A nanobody against the DUF6916 domain-containing protein of Pseudoalteromonas phenolica

The site on this DUF6916 domain-containing protein from Pseudoalteromonas phenolica posed a problem of charge. Its strands and adjoining loops were crowded with aspartates and glutamates, whose carboxylates are costly to take out of water without a partner. All structures and binding outcomes here were computed, and none was measured.

Target sequence: MPENEQQEIGDINFAQSLIKLSLESLKPMEGNTIEITSLTSNQSFKAQIDEVVIGKTEGKRWESFVIYLDVCPKQDVVLTQGYYRVNFNELGIYDLFSSPNSETELEFCFNFDKKLRAEEKALKTS

Starting nanobody: DVQLVESGGGLVQPGGSLRLSCAASESSFTSYRSAWYRQGPGEQRELVAVILRNGDTYYADSVKGRFTISRDNAKNMVYLLMSNLRPEDTAVYYCNRRENIPWGQGTQVTVSS

A model of the two together, with the target as the first chain:
């Protein structure tokens, strides 16, 4: 499995809730430009969300999706493997791990146990 | 599955020009990022040019100023205009998005005197 599919560990410290991030909530953001900060270099830059797709492990047990982003041109940013602070606007700000695919391309992979996620959703809405 | 068909390659003299075309079976293909790649004999496939969702472009240093990526969303086509071609541009050229669509057969470009 790709290293970014360790989202339970790579999504952050254990306290951060990812309940608002799903294929359904993120798909409408395709085309949006958002702000990202590399936590390795402390560089902030703008990136455009290109595509949000179902991930390879999606199925009965796992909720899986991937977000692909492109760094906007004319920015002096160096992409490295590590954590990024991603501002999804109304969905919130999250520290997410990425191994960049190229000098200008980021991806974030999510892989959630559906039972645990359903239990978390039930606690937050009841 | 999306199917990709590249065309427009051929034999050309150094300094010449070619326009490559990429047709996709999926009508929304050009609504996203598109890219051209190339693979020379015995080499790994390398990124050549990218057109982003908003129309911004990126180029490999080796082709900057000589190649232009473009697209026609109404026709669901992506193009690569190649000018001032050099022998080192000889390769099979492929289109894709992020190497995440099954590759087409590509189109051979050969630059030779």
């Amino acid at each position: 499995m790709p290293e970014n599919e360790q989202q339970e560990i790579g999504d952050i410290n254990f306290a951060q809730s990812l309940i608002k991030l799903s294929l359904e909530s993120l798909k409408p953001m395709e085309g949006n430009t958002i702000e990202i900060t590399s936590l390795t270099s402390n560089q902030s830059f703008k990136a455009q969300i290109d595509e949000v797709v179902i991930g390879k492990t999606e199925g009965k047990r796992w909720e899986s999706f991937v977000i692909y982003l492109d760094v906007c041109p004319k920015q002096d940013v160096v992409l490295t493997q590590g954590y990024y602070r991603v501002n999804f606007n109304e969905l919130g700000i999250y520290d997410l791990f990425s191994s960049p695919n190229s000098e200008t391309e980021l991806e974030f992979c999510f892989n959630f146990d559906k039972k645990l996620r359903a239990e978390e959703k039930a606690l937050k809405t009841s | 599955d999306v199917q990709l068909v590249e065309s427009g390659g051929g034999l050309v003299q150094p300094g010449g020009s070619l326009r490559l075309s990429c047709a996709a079976s999926e009508s929304s293909f050009t609504s996203y990022r598109s890219a051209w790649y190339r693979q020379g004999p015995g080499e790994q496939r390398e990124l050549v040019a990218v057109i982003l969702r908003n129309g911004d472009t990126y180029y490999a240093d080796s082709v900057k100023g000589r190649f232009t990526i473009s697209r026609d969303n109404a026709k669901n086509m992506v193009y690569l205009l190649m000018s001032n071609l050099r022998p080192e541009d000889t390769a099979v050229y492929y289109c894709n998005r992020r190497e995440n669509i099954p590759w087409g057969q590509g189109t051979q470009v050969t630059v030779s005197s």

Residues are numbered sequentially along each chain, not by an antibody scheme. The starting design was the first running best.

The first variant carried Asp56→Glu in CDR2, where the aspartate rested against target Pro73. It was predicted to bind about as well as the running best and was not kept. Glutamate still lay on Pro73, which binder Leu52 now reached too, so this spot seemed to tolerate the extra length.

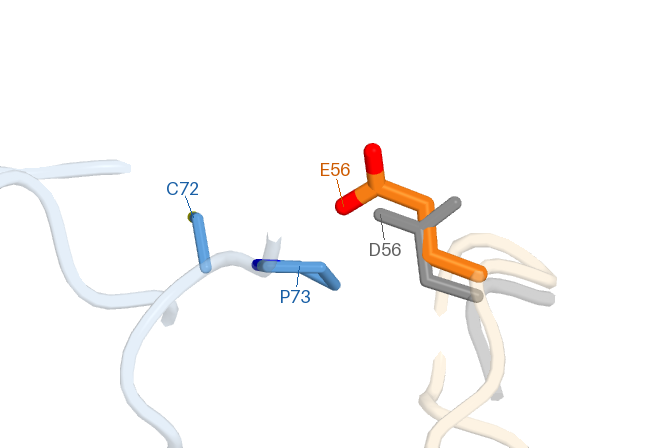
Asp56→Glu beside target Cys72 and Pro73, with the old side chain gray, the new one orange and target residues blue. Throughout, dashed lines are the polar contacts of just the one model drawn; some don't hold up in repeat predictions, and the text doesn't count them.

Next came Tyr32→Phe + Arg53→Pro + Arg97→Thr, one in each CDR. Tyr32 had leaned on target Asp50 and Glu51, Arg53 had formed salt bridges with Glu30 and Asp50, and Arg97 had paired with Glu51. With these substitutions, the binder ranked far below the running best in prediction. No reliable complex emerged. Removing positive charge from an acidic site was a plausible cause, though no substitution could be singled out.

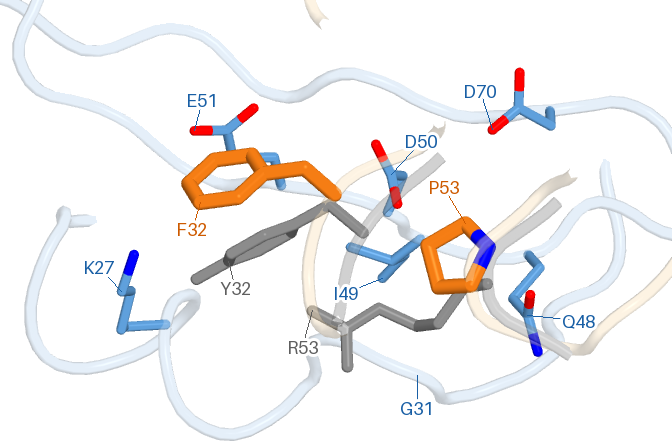
Arg53→Pro + Tyr32→Phe overlaid on the earlier pose, near target Gly31, Gln48, Asp50 and Glu51.

Arg33→Asn + Asn54→Ser altered CDR1 and CDR2. Arg33 had bridged target Asp70 and Glu105 and hydrogen-bonded through its backbone to Asp50, while Asn54 had contacted Gln48. The predicted result was a large setback. The binder's placement became uncertain, perhaps because a short, neutral asparagine could not serve those carboxylates.

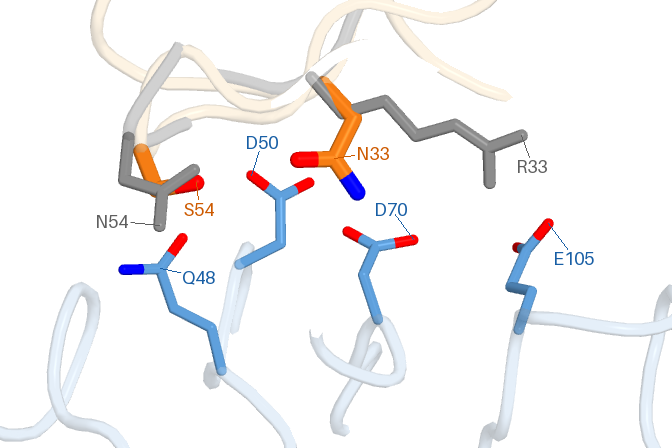
Arg33→Asn + Asn54→Ser overlaid on the earlier pose, with target Gln48, Asp50, Asp70 and Glu105.

Arg53→Ser was then tried alone. Besides its salt bridges, this arginine had lain along target Glu30, Gly31 and Gln48 and hydrogen-bonded to the Asp50 backbone. The modelled bond with the target was far weaker than in the running best. No dependable binding mode remained, suggesting that arginine's reach, charge or both mattered here.

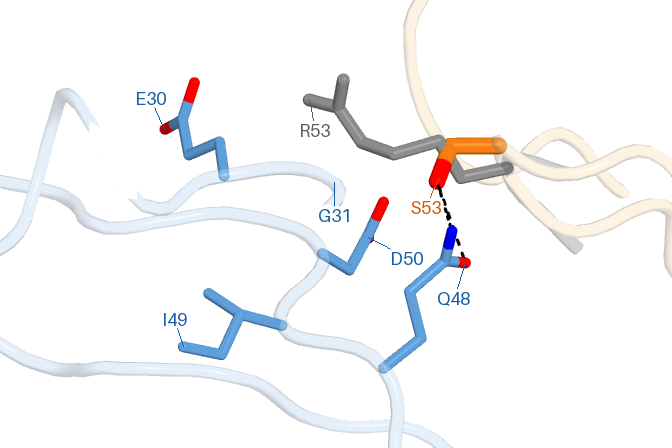
Arg53→Ser among target Glu30, Gly31, Gln48, Ile49 and Asp50.

Leu52→Met + Asp56→Ser + Arg98→Tyr followed. Leu52 had touched target Asp70, Asp56 had touched Pro73, and Arg98 in CDR3 had lain against Tyr68 while pairing with Asp50, Asp70 and Glu105. This variant was expected to bind far less avidly than the running best. It could not be placed with confidence. The lost charge was a reasonable suspect, but the CDR2 changes may have contributed.

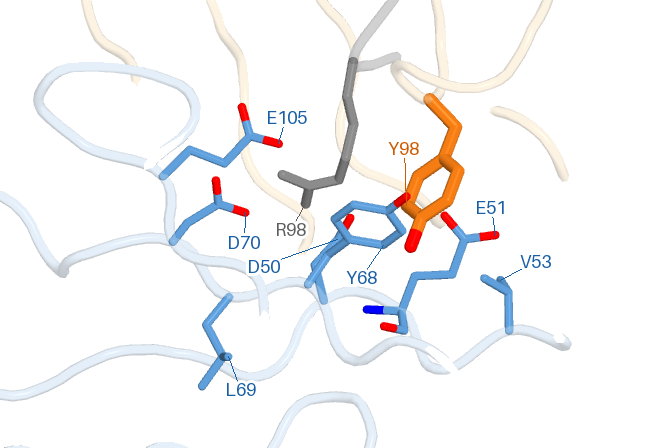
Arg98→Tyr overlaid on the earlier pose, near target Asp50, Tyr68, Asp70 and Glu105.

Leu52→Ile moved only the branch point of the side chain lying against target Asp70. With it, the binder was predicted to rank above the running best, and it took over that role. Isoleucine kept the Asp70 contact. Neighbouring Arg53 gained a backbone hydrogen bond to Gln48 and closer contact with Asp50, although Arg98 lost its salt bridge to Asp70. Branching nearer the backbone may have steadied CDR2.

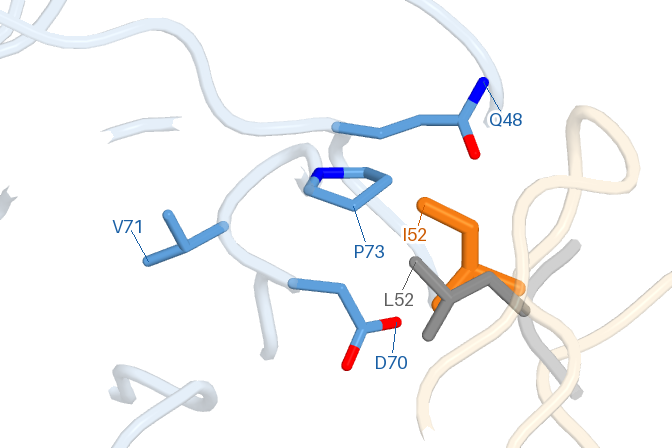
Leu52→Ile beside target Gln48, Asp70, Val71 and Pro73.

On that background, Arg33→Ala + Ile52→Phe changed two residues that met target Asp70, the arginine also pairing with Glu105. In prediction, this was a large setback. There was no trustworthy complex to inspect, but alanine may have left the acids without a partner, and the ring may have crowded the interface.

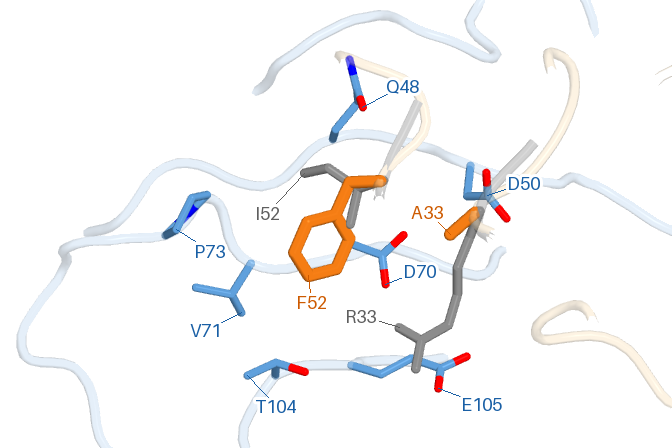
Arg33→Ala + Ile52→Phe overlaid on the earlier pose, near target Asp50, Asp70 and Glu105.

Ile52→Tyr + Arg98→Phe + Asn100→His introduced three rings. Ile52 had rested on target Asp70, Arg98 had by now paired with Asp50, Glu51 and Glu105, and Asn100 had only grazed Glu51. The computed bond with the target was much weaker than in the running best. The binder found no settled position, and added bulk and lost charge were both possible causes.

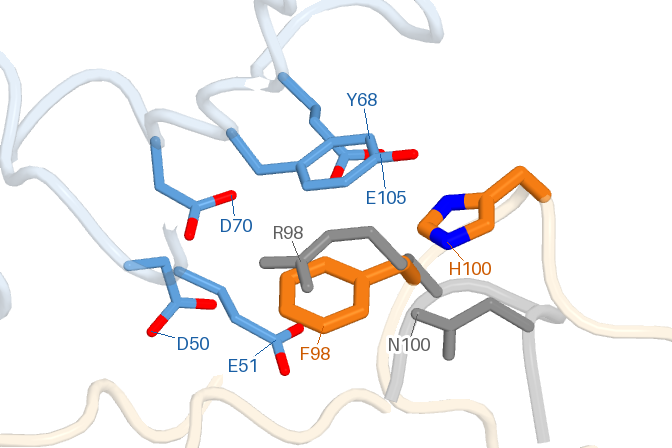
Arg98→Phe + Asn100→His near target Asp50, Glu51, Tyr68 and Glu105.

Arg33→Asn + Asn54→Ser returned, now alongside Ile52. The old residues had still engaged target Asp50, Asp70 and Glu105 from position 33, and Gln48 from position 54. The variant was predicted to bind far less avidly than the running best. Its placement was again unresolved, so Ile52 apparently could not compensate.

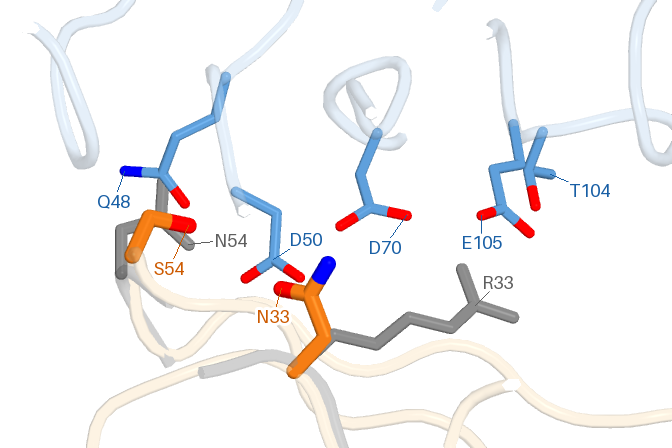
Arg33→Asn + Asn54→Ser overlaid on the earlier pose, near target Gln48, Asp70, Thr104 and Glu105.

Tyr32→Phe + Arg53→Ile removed a hydroxyl from the ring on target Asp50 and Glu51, and replaced the arginine spanning Glu30, Gln48 and Asp50. With this pair, the modelled binder ranked far below the running best. No credible arrangement was found. The result fitted a need for Arg53 but left the hydroxyl's value open.

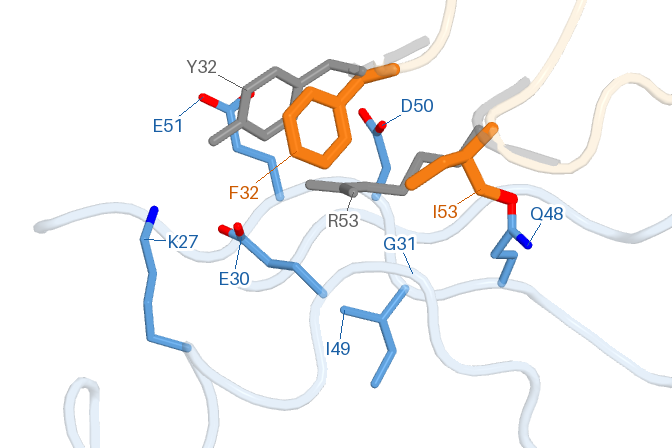
Arg53→Ile + Tyr32→Phe near target Glu30, Gln48, Asp50 and Glu51.

Arg33→Lys + Glu99→Pro changed the partner of target Asp70 and Glu105, along with a CDR3 residue that had made no lasting contact. This was a predicted improvement and became the running best. Lysine preserved the salt bridges and the backbone bond to Asp50, and lay against Asp70. Pro99 had no steady contact either, but binder Asn100 gained a hydrogen bond to target Tyr68 and Ile52 reached Gln48. Binder Tyr58 lost its hydrogen bonds to the backbone of Val71 and Cys72. Lysine may have fitted better, or proline may have stiffened CDR3 while removing a charge that the site repelled.

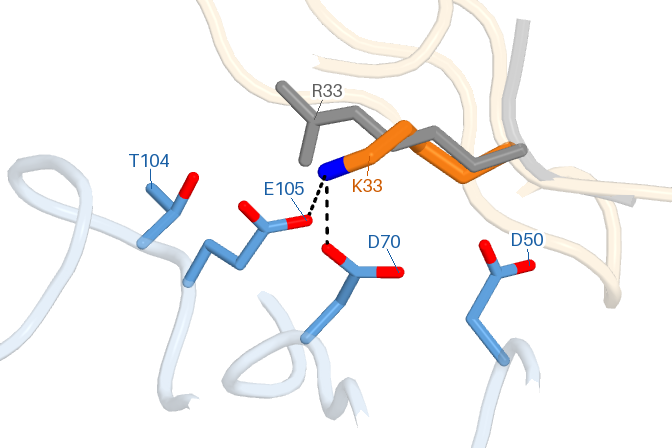
Arg33→Lys with target Asp50, Asp70, Thr104 and Glu105.

Val50→Ala + Ile52→Leu + Asp56→Pro all fell in CDR2. Val50 had brushed target Thr104, Ile52 had touched Gln48 and Asp70, and Asp56 had touched Pro73. The predicted bond with the target was weaker than in the running best. Leu52 kept only Asp70, Pro56 stayed on Pro73, and Ala50 had no steady contact. Binder Asn54 let go of Gln48, and Arg98 of Glu105. A shifted CDR2 could explain this, consistent with the earlier preference for isoleucine.

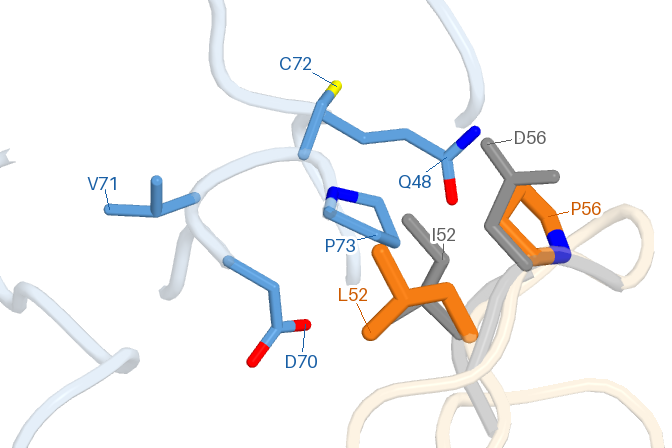
Ile52→Leu + Asp56→Pro along target Gln48, Asp70 and Pro73.

Lys33→Arg + Arg53→Ile restored the original residue opposite target Asp70 and Glu105 and replaced the one paired with Glu30 and Asp50. This variant was expected to bind less avidly than the running best. Arg33 reproduced lysine's contacts, but Ile53 merely rested on Gly31 and Gln48. Binder Tyr32 picked up a hydrogen bond to Glu30, which may have partly offset the missing salt bridges.

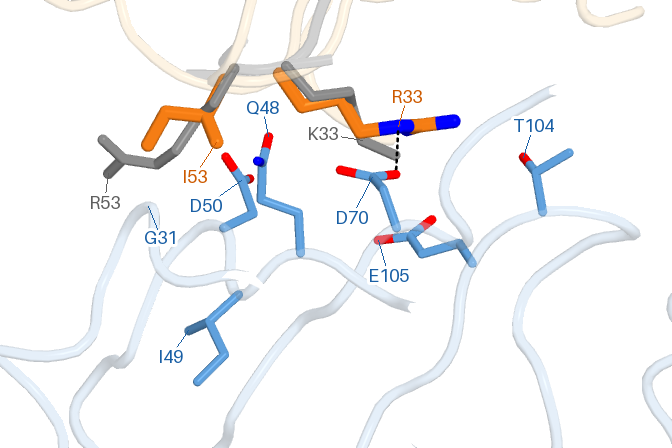
Arg53→Ile + Lys33→Arg near target Gly31, Gln48, Asp70 and Glu105.

Asn54→Ser was tried by itself, where asparagine had lain against target Gln48 and made a backbone hydrogen bond to it. With serine, the binder was predicted to rank below the running best. The backbone bond survived, but both this residue and Ile52 stopped pressing on Gln48. Thinner coverage there may have outweighed Tyr58 regaining its bonds to the target backbone.

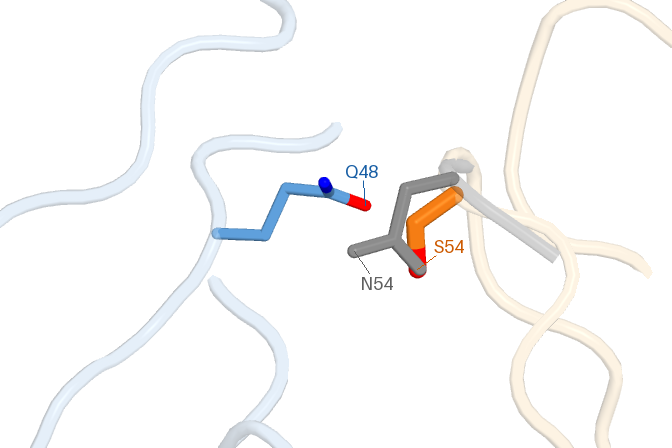
Asn54→Ser beside target Gln48.

Ile52→Lys + Thr57→Phe + Asn100→Ala came next. Ile52 had covered target Gln48 and Asp70, Thr57 had skimmed Pro73, and Asn100 had hydrogen-bonded to Tyr68. The computed outcome was a large setback. Lys52 touched Asp70 and bonded to the Val71 backbone but formed no salt bridge, and neither Phe57 nor Ala100 held a contact. Arg53 also lost its backbone bond to Gln48. Added positive charge, it seemed, was no guarantee of better binding.

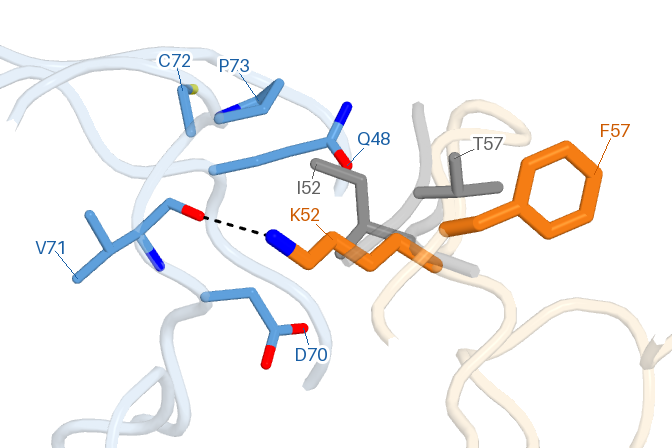
Ile52→Lys + Thr57→Phe near target Gln48, Asp70, Val71 and Pro73.

Arg98→Ile isolated the CDR3 residue that had lain on target Tyr68 and paired with Asp50, Glu51 and Glu105. The modelled bond with the target was far weaker than in the running best. No convincing complex formed. Together with the tyrosine and phenylalanine variants, this suggested that an uncharged side chain could not stand in for arginine here.

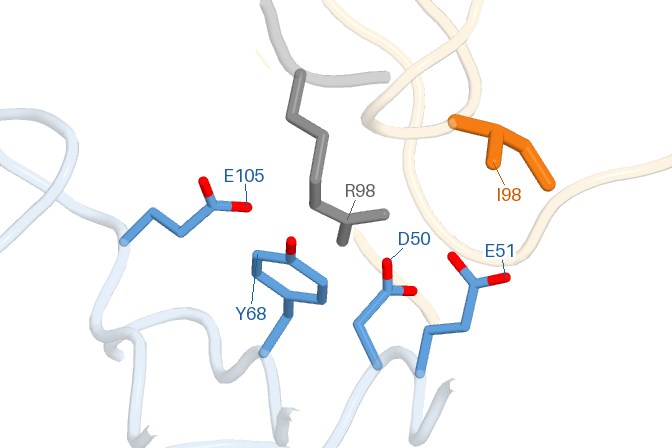
Arg98→Ile overlaid on the earlier pose, with target Asp50, Glu51, Tyr68 and Glu105.

Val50→Asn + Thr57→Tyr changed binder residues that had only glancing contact with target Thr104 and Pro73, respectively. The variant was predicted to bind far less avidly than the running best. Asn50 made no steady contact and Tyr57 still just skimmed Pro73. These small changes did not explain so large a drop.

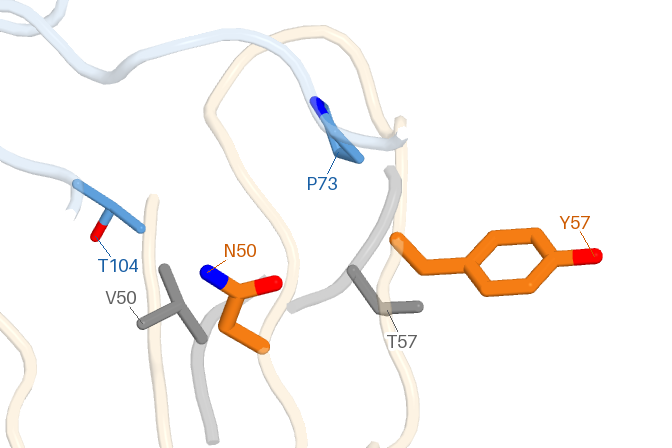
Val50→Asn + Thr57→Tyr near target Pro73 and Thr104.

Ser28→Thr + Asn54→Ser + Thr57→Ile combined a CDR1 residue with no regular target contact, the partner of target Gln48, and the residue grazing Pro73. With these, the binder ranked above the running best in prediction and replaced it. Ser54 kept the backbone bond to Gln48 and added a side-chain hydrogen bond, while Thr28 and Ile57 contributed little directly. In CDR3, Pro99 settled on target Tyr68 and Asn101. Arg98 drew closer to Glu51 but gave up its salt bridges to Asp50 and Glu105, and Asn100 lost its bond to Tyr68. Since serine alone had been a setback, the gain presumably depended on one or both accompanying substitutions.

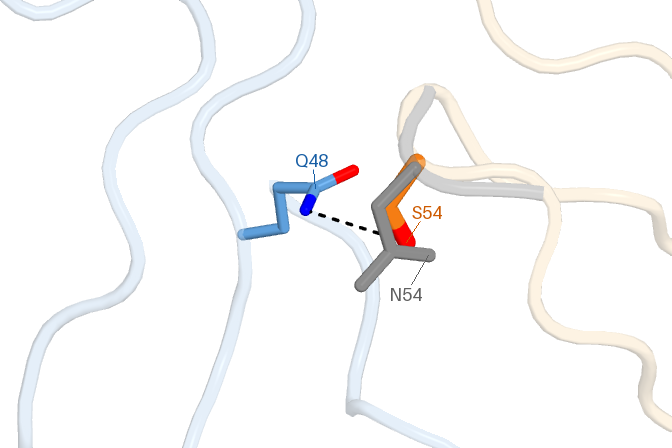
Asn54→Ser with target Gln48.

That variant was the best overall, with a confidently modelled interface and predicted binding far better than at the start. It carried Ser28→Thr + Arg33→Lys + Leu52→Ile + Asn54→Ser + Thr57→Ile + Glu99→Pro.

Final nanobody: DVQLVESGGGLVQPGGSLRLSCAASESTFTSYKSAWYRQGPGEQRELVAVIIRSGDIYYADSVKGRFTISRDNAKNMVYLLMSNLRPEDTAVYYCNRRPNIPWGQGTQVTVSS

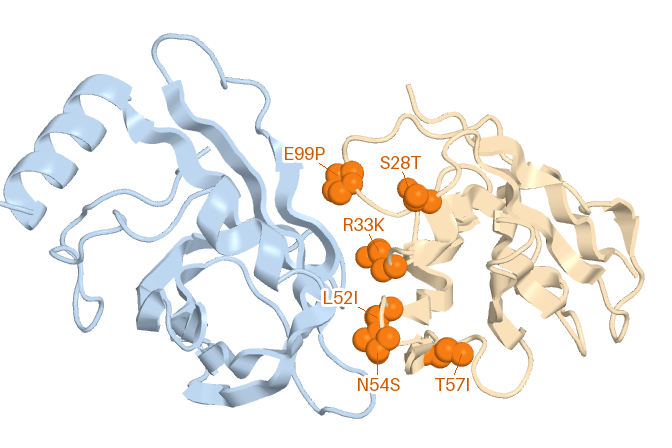
The final complex, with the target pale blue, the binder pale orange and side chains that differ from the start as orange spheres.

Against this target, the predictions favored long, positively charged side chains placed at particular acids. Binder Arg53 served Glu30 and Asp50, lysine or arginine at 33 served Asp70 and Glu105, and Arg98 lay between Glu51 and Tyr68. Single substitutions supported Arg53 and Arg98 most directly. Position 33, Arg97 at Glu51, and Tyr32 over Asp50 and Glu51 were changed only in combination.

Around these charges, the predictions favored a compact, branched isoleucine at 52, a small polar residue at 54 facing target Gln48, with serine preferred only in context, and proline at 99 in the company of Lys33. Position 56 accepted either acid. They disfavored neutral replacements at 33, 53 and 98 above all. Every variant with an aromatic residue or lysine at 52, an aromatic residue at 57, or a replacement for Val50 also fared worse, although each carried other changes.